The target is a bacterial YdhG-like domain-containing protein.

Target sequence: MIQPWFEVLRGCGPDVVELIHDRQPTVCVGDAAFAYVGAYTAHASVGFFHGADLDDPAGLLQGTGKRMRHVKLHWGQAHDAAALTALIAAAYRDIRRRLQN

Starting binder: MSEEELRRRTLEYAKRFLRRKLPDVEEALKEIEGWLVFRGRRNPVVIHLIFYRGRAYFAFVAVDRRGRMRAELILLKDDP

Predicted starting complex, target first:
Amino acid sequence: MIQPWFEVLRGCGPDVVELIHDRQPTVCVGDAAFAYVGAYTAHASVGFFHGADLDDPAGLLQGTGKRMRHVKLHWGQAHDAAALTALIAAAYRDIRRRLQN
Amino acid sequence: MSEEELRRRTLEYAKRFLRRKLPDVEEALKEIEGWLVFRGRRNPVVIHLIFYRGRAYFAFVAVDRRGRMRAELILLKDDP
Repeated sequence: MIQPWFEVLRGCGPDVVELIHDRQPTVCVGDAAFAYVGAYTAHASVGFFHGADLDDPAGLLQGTGKRMRHVKLHWGQAHDAAALTALIAAAYRDIRRRLQN
Repeated sequence: MSEEELRRRTLEYAKRFLRRKLPDVEEALKEIEGWLVFRGRRNPVVIHLIFYRGRAYFAFVAVDRRGRMRAELILLKDDP
């Protein structure tokens, strides 16, 4: 169930634009990508290009990269929608701050 | 064209495309869904997620301003 989360991502603000990046639906503000959705055999993912810099009080973020983190959403399992929504909002605020030089 | 009509038409196109590409695909088509994605250009792309024989795929459908459609099938990675 990827579509609802992509709608949340693209609805973060009027300045959000969509594109396909690395064959994944991706959202940007200006030229700055901040999140994507992916699908895999066992789960969907919501990825955050600057995920290492986000507050994650619910502990949803996974990944060992320098900046990128993701949240896995296993098919047919419950997930913490409120916490993921909060992470998405935080990512949007974070990319906006990065663009305000 | 409305977003609902675009989703319906690209889904129909994706199903015909998948029937040509994959044998015995009808059971998988029961759960196929699509959503609209813009590419930063005026022509829309709709992505369809399908699970077929234990693997996940995207079927991308691009639509030009005349309504002509193209499709591409992408095998998605297994769990990283």

All structures and binding changes described here are computed predictions, not measurements.

## Step 1: G34I/F58N

G34I/F58N is predicted to bind better and becomes the working design. Neither new side chain adds a contact: Ile34, in the binder's first strand, loses glycine's faint touch on target Gln3, and Asn58, in the third, only grazes target Ala39, where phenylalanine packed. Elsewhere, binder Leu36 settles onto target Phe6 and Pro25, while binder Val37 leaves target Ile20 and Pro25, and binder Phe60 leaves Ile20. The benefit may come from reseating the first strand.

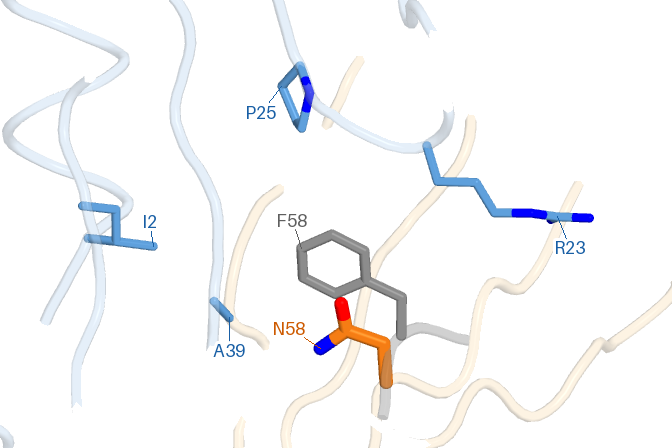
F58N is shown with the old side chain gray, the new one orange, and target Ile2, Arg23, Pro25 and Ala39 blue. Dashes in these pictures mark polar contacts in a single prediction; the text goes by what most predictions agree on, which may be fewer bonds.

## Step 2: W35Y/D78H

With W35Y/D78H, predicted binding is essentially unchanged, so the working design stays. Binder Trp35 lies against target Ile2, Val37, Gly38 and Ala39. Tyrosine keeps Ile2 and Ala39, reaches target Trp75 and hydrogen-bonds to the Gly38 backbone. In the binder's tail, His78 packs against target Thr41 where aspartate made a hydrogen bond. Gains and losses seem to balance.

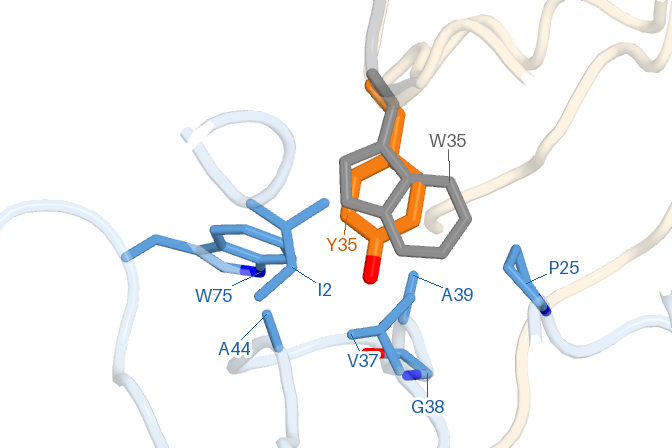
W35Y is shown among target residues including Ile2, Val37, Gly38, Ala39 and Trp75.

## Step 3: V37R/F38N/F51M

Computed binding goes down sharply with V37R/F38N/F51M, which is discarded. The variant cannot be placed reliably on the target, so only the old contacts offer clues. Binder Phe38 covers target Phe6, Glu18, Leu19 and Ile20, binder Val37 has a backbone hydrogen bond with target Gln3, and binder Phe51 meets target Trp75. Replacing the well-packed Phe38 ring with a small polar amide is a plausible cause, though it is not tested alone.

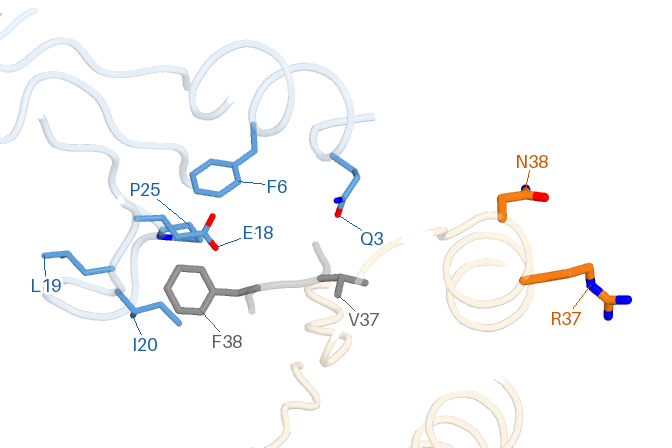
F38N and V37R are laid onto the earlier design's pose beside target Gln3, Phe6, Glu18, Leu19, Ile20 and Pro25.

## Step 4: I50L/F51P

I50L/F51P is predicted to bind worse and is dropped. In the binder's second strand, Ile50 has no lasting target contact, while Phe51 rests on target Trp75. The variant's placement is uncertain, but proline lacks the backbone NH used in strand pairing and may disturb the sheet.

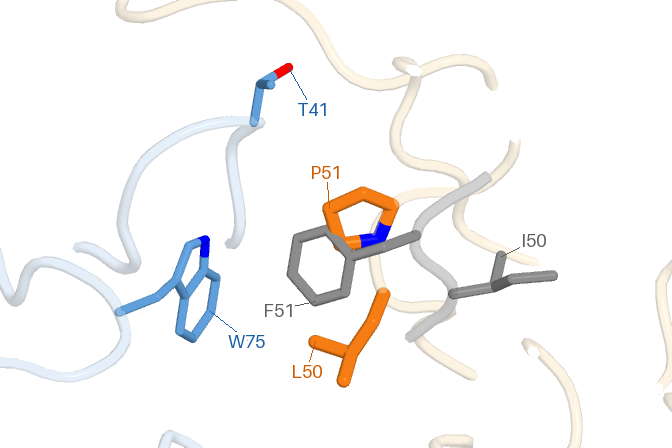
F51P and I50L appear with target Thr41 and Trp75.

## Step 5: R41P/L76I

The predicted effect of R41P/L76I is negative, and neither mutation is kept. Both sit in binder loops, where Arg41 brushes target Glu18 and Leu76 lies against target Ala39 and Tyr40. Proline could restrict its loop, or isoleucine's earlier branch could spoil the fit, but there is no dependable complex to check.

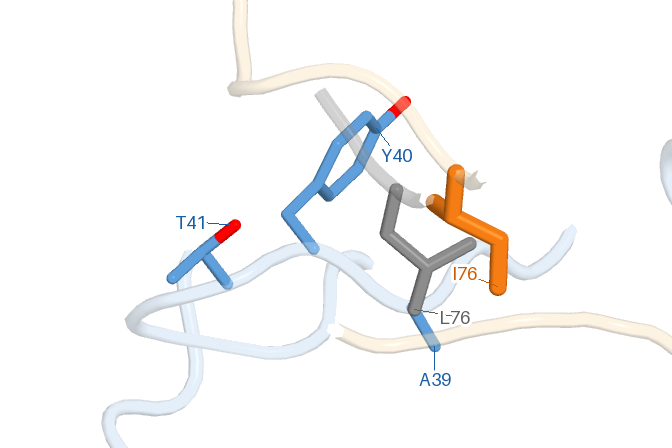
L76I is shown beside target Ala39, Tyr40 and Thr41.

## Step 6: I47V/E72Y

Predicted binding is reduced by I47V/E72Y, so the working design stands. Binder Ile47 touches target Pro25, and binder Glu72, in the fourth strand, forms a salt bridge with target Arg23. Valine shortens the first side chain and tyrosine removes the charge of the second. Either could matter, but the variant's contacts are unresolved.

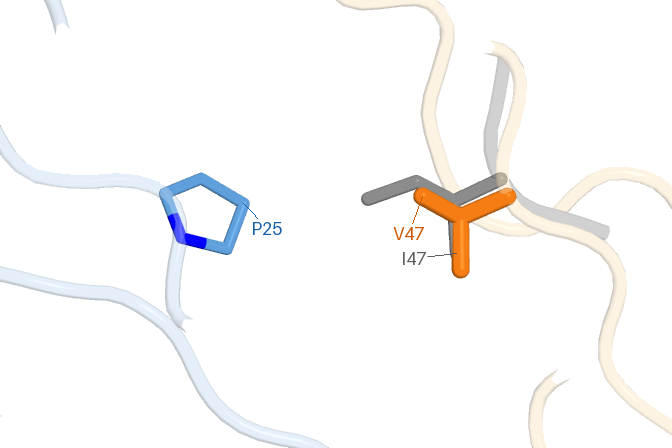
I47V is shown next to target Pro25.

## Step 7: N58V/F60W/K77F

N58V/F60W/K77F is predicted to bind worse and is set aside. Beforehand, binder Asn58 grazes target Ala39, binder Phe60 lies along target Arg23, and binder Lys77 rests on target Tyr40 while making backbone hydrogen bonds with Thr41. Bulkier rings at 60 or 77 may fit poorly, although no convincing arrangement emerges to show it.

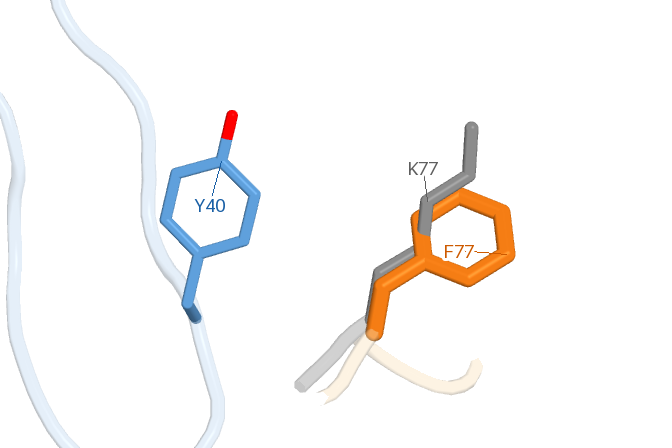
K77F appears beside target Tyr40.

## Step 8: W35S/F38W

W35S/F38W has a strongly negative predicted effect and is rejected. These two first-strand rings cover a largely nonpolar target surface, including Ile2, Phe6, Ile20 and Val37. Serine gives up most of the packing area at 35, and tryptophan may be too large at 38. Both explanations are inferences, since the variant finds no clear position.

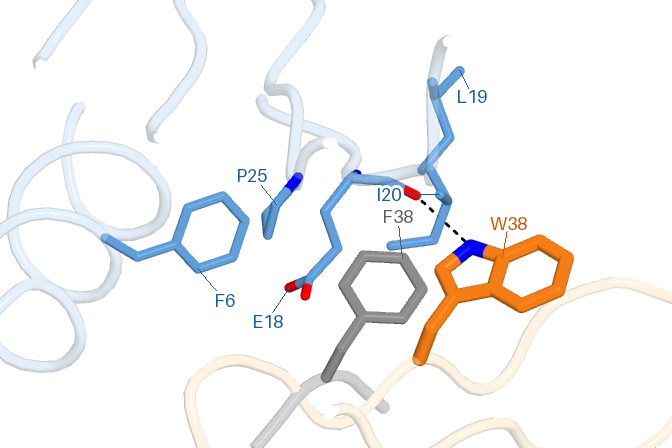
F38W is shown with target Phe6, Glu18, Leu19, Ile20 and Pro25.

## Step 9: F51R/K77P

Predicted binding is improved by F51R/K77P, and both mutations join the working design. Binder Arg51 only skims target Thr41 and Trp75, giving up phenylalanine's packing. Binder Pro77 preserves the contact with target Tyr40 and the backbone hydrogen bonds with Thr41, and binder Leu36 gains target Ile2. Proline limits backbone rotation, so it may hold the tail in its bound shape, but its contribution cannot be separated from that of Arg51.

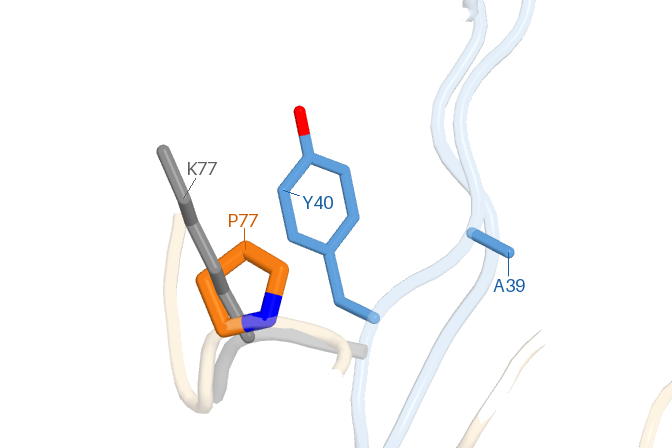
K77P is shown near target Ala39 and Tyr40.

## Step 10: R7E/A56Q

Computed binding goes down with R7E/A56Q, and the pair is dropped. Binder Gln56 retains alanine's packing against target Thr41 and adds a hydrogen bond to its backbone; binder Leu76 also gains a backbone hydrogen bond with Thr41. Glu7, in the binder's first helix, loses only a glancing contact with target Gln3. These contacts do not explain the decline, though the charge reversal might contribute.

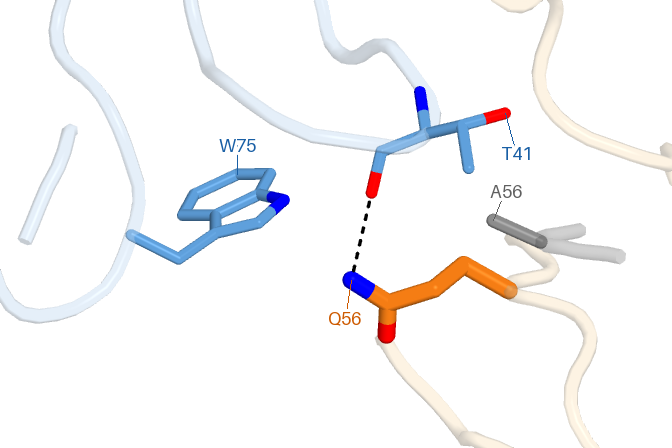
A56Q appears with target Thr41 and Trp75.

## Step 11: G40L/D79R

G40L/D79R is predicted to bind worse and is not adopted. Leu40, in a binder loop, gains packing against target Leu19 and Ile20, but binder Val45 loses Ile20 and binder Phe60 loses target Arg23. In the tail, Arg79 exchanges aspartate's salt bridge to target Lys72 for faint contact with target Tyr40 and His43. The lost charge pairing and packing plausibly outweigh what leucine adds.

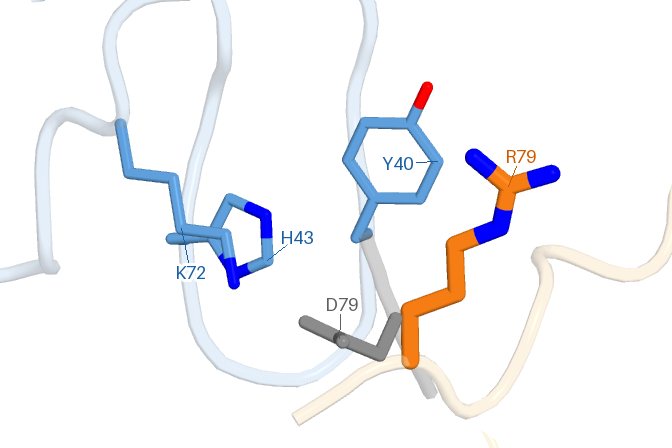
D79R is shown with target Tyr40, His43 and Lys72.

## Step 12: E4A/L49Y

Computed binding goes up with E4A/L49Y, which becomes the working design. Binder position 4 has no lasting target contact before or after. In the second strand, Tyr49 trades leucine's packing against target Trp75 for a hydrogen bond to the target's Thr41 backbone. Tyrosine's reach and hydroxyl suit that role and make it the likelier contributor, although helix-favoring Ala4 could help indirectly.

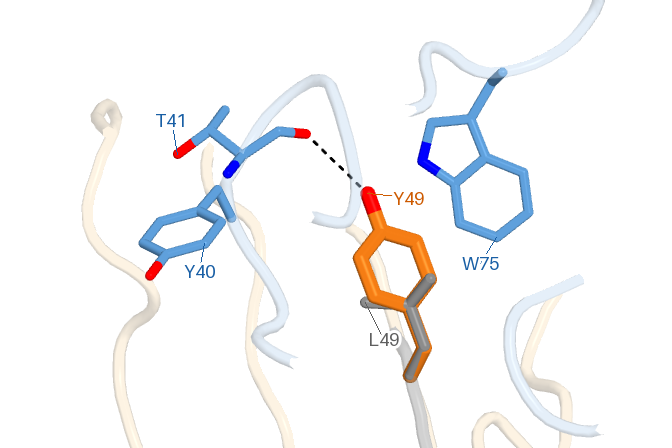
L49Y appears beside target Tyr40, Thr41 and Trp75.

## Step 13: E31R/R42E/D78S

The predicted effect of E31R/R42E/D78S is positive, and all three are carried forward. Binder positions 31 and 42 make no consistent target contact, and Ser78 replaces a hydrogen bond to target Thr41 with light touches on target Tyr40, Thr41 and His43. The gains appear elsewhere: binder Phe38 reaches target Pro25, binder Arg39 makes a backbone hydrogen bond with target Arg10, and binder Pro80 meets target Tyr40. This suggests an indirect adjustment that no single mutation can claim.

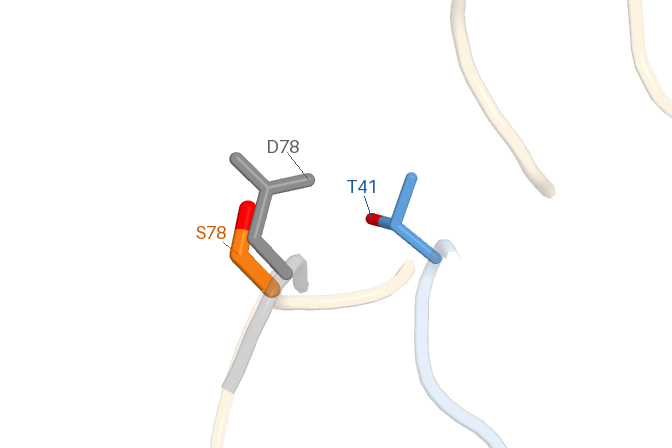
D78S is shown next to target Thr41.

## Step 14: K30R/M69V

K30R/M69V leaves predicted binding about the same, and the working design is retained. Neither binder position, in the second helix and fourth strand respectively, engages the target before or after. The backbone hydrogen bond between binder Arg39 and target Arg10 disappears, which suggests that it contributes little.

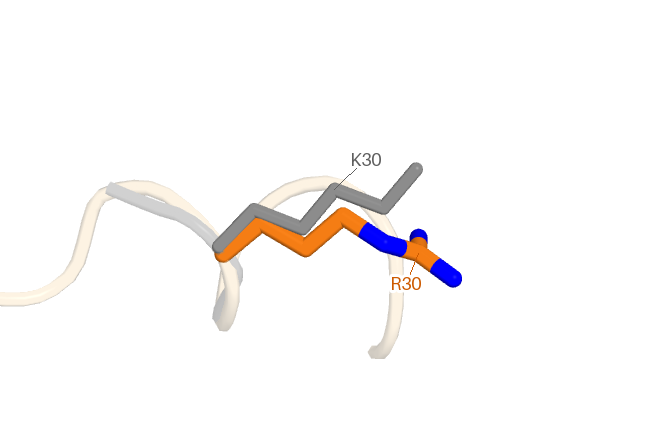
K30R is shown with no target residue close enough to draw.

## Step 15: F60Y/P77R

Predicted binding is greatly reduced by F60Y/P77R, which is discarded. Binder Tyr60 stays against target Arg23 and hydrogen-bonds to its backbone, but loses target Ile20. Binder Arg77 keeps the backbone bonds with target Thr41 but no longer rests on Tyr40, and binder Trp35 loses target Pro25. The added hydrogen bond apparently cannot make up for packing lost across the interface.

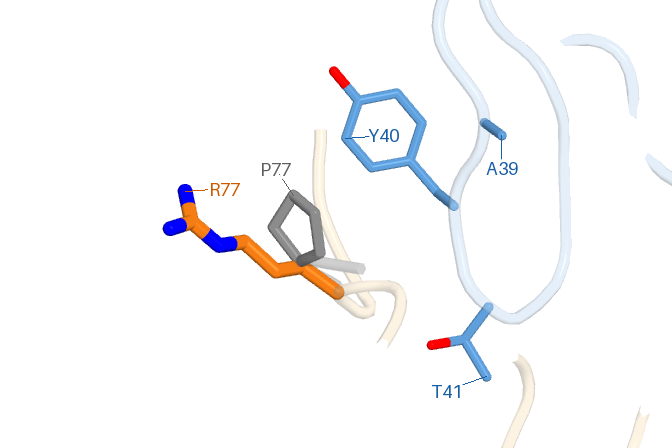
P77R appears with target Ala39, Tyr40 and Thr41.

## Step 16: R7E/L36I/V37M

R7E/L36I/V37M is predicted to bind much worse and is rejected. Binder Ile36 keeps target Ile2, Phe6 and Pro25 and adds Gln3. Binder Met37 retains the backbone bond with Gln3, while binder Glu7 loses its slight touch there. The neighbors suffer more: binder Trp35 leaves target Val37 and Gly38, and binder Phe38 leaves target Pro25. The strand mutations may shift these rings, though R7E, shared with step 10, is also a suspect.

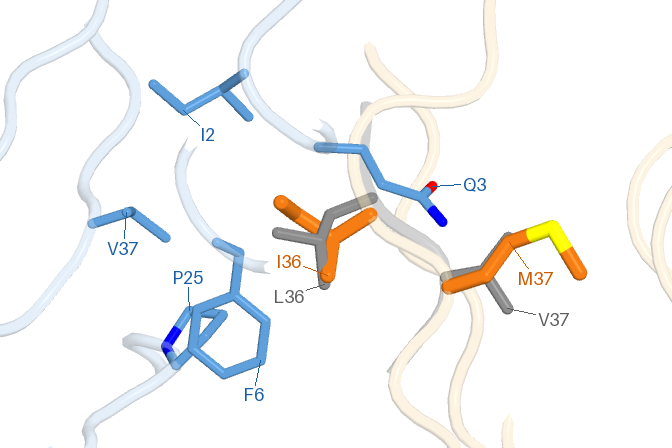
L36I and V37M are shown with target Ile2, Gln3, Phe6, Pro25 and Val37.

## Step 17: R39Y/E72I/D79K

Computed binding goes down steeply with R39Y/E72I/D79K, and none is kept. In the working design, Arg39 has a backbone bond with target Arg10, while Glu72 and Asp79 pair with target Arg23 and Lys72. The variant has no trustworthy placement, but removing both acids and putting lysine where it could repel target Lys72 is a reasonable explanation.

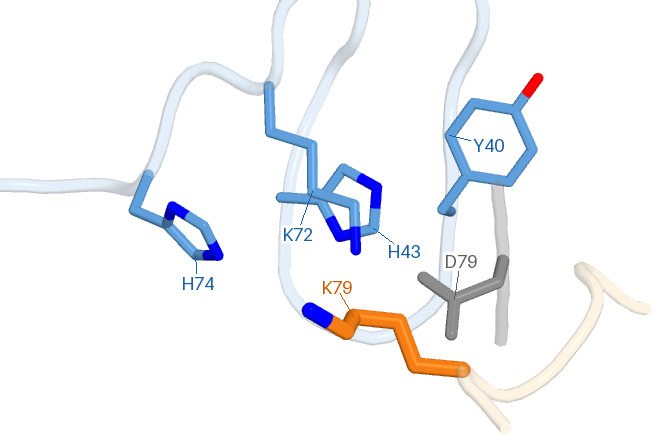
D79K is laid onto the earlier design's pose near target Tyr40, His43, Lys72 and His74.

## Step 18: P77L/S78Y

The predicted effect of P77L/S78Y is strongly negative, so the working design stays. Binder Pro77 sits against target Tyr40 and bonds through the backbone with Thr41, while binder Ser78 lightly touches the same region. Leucine may loosen the tail and tyrosine may crowd it, but the modelled complex is too uncertain to tell.

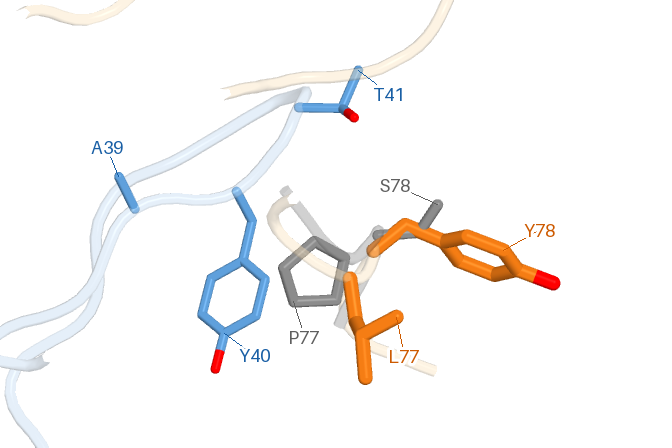
P77L and S78Y appear beside target Ala39, Tyr40 and Thr41.

## Step 19: I47S/Y49F

I47S/Y49F is predicted to bind far worse and is dropped. Serine removes the hydrophobic bulk that binder Ile47 places against target Pro25, and phenylalanine lacks the hydroxyl that links binder Tyr49 to the target's Thr41 backbone. Either loss could be responsible; the variant's own contacts cannot be read with confidence.

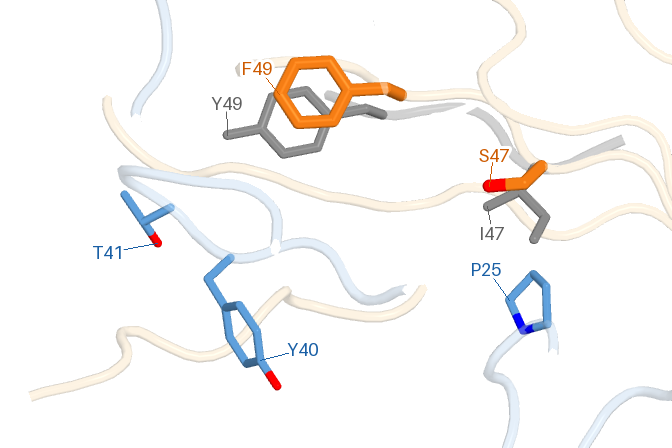
Y49F and I47S are shown with target Pro25, Tyr40 and Thr41.

## What the predictions favor

The best design is the one from step 13, carrying E4A/E31R/G34I/R42E/L49Y/F51R/F58N/K77P/D78S. It is predicted to bind far better than the start, and its interface is modelled with confidence.

Final binder: MSEAELRRRTLEYAKRFLRRKLPDVEEALKRIEIWLVFRGRENPVVIHYIRYRGRAYNAFVAVDRRGRMRAELILLPSDP

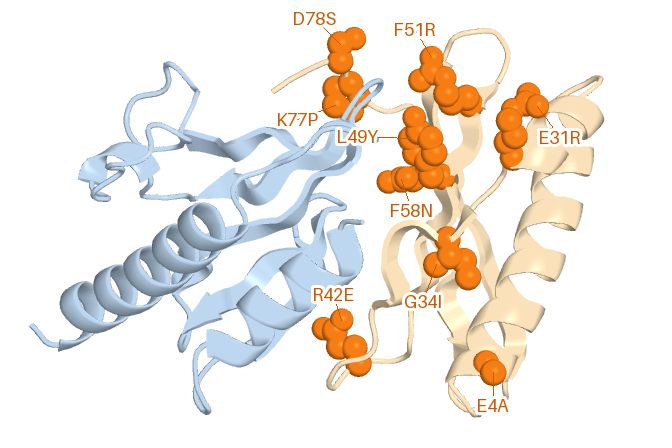
The final complex shows the target in pale blue and the binder in pale orange, with side chains that differ from the start as orange spheres.

Because every step combines mutations, preferences at single positions remain inferences. The predictions favor a hydrophobic first strand, with Trp35, Leu36 and Phe38 covering the target surface around Ile2, Phe6, Ile20 and Pro25. Tyrosine appears tolerable at 35. Binder Val45, Ile47 and Phe60 extend this nonpolar cover.

Around target Tyr40 and Thr41, they favor packing from binder Leu76, Pro77 and Pro80, backbone hydrogen bonds from the tail, and long polar side chains, Tyr49 and Arg51, which both bond to the Thr41 backbone in the final complex. Acids at binder positions 72 and 79 complement target Arg23 and Lys72.

The predictions disfavor variants with small polar residues at binder positions 35, 38 or 47, proline at 51, larger rings at 60, replacements for Pro77, glutamate at 7, loss of the acid at 72, or positive charge at 79. They also argue against gaining a new contact at the expense of several established ones.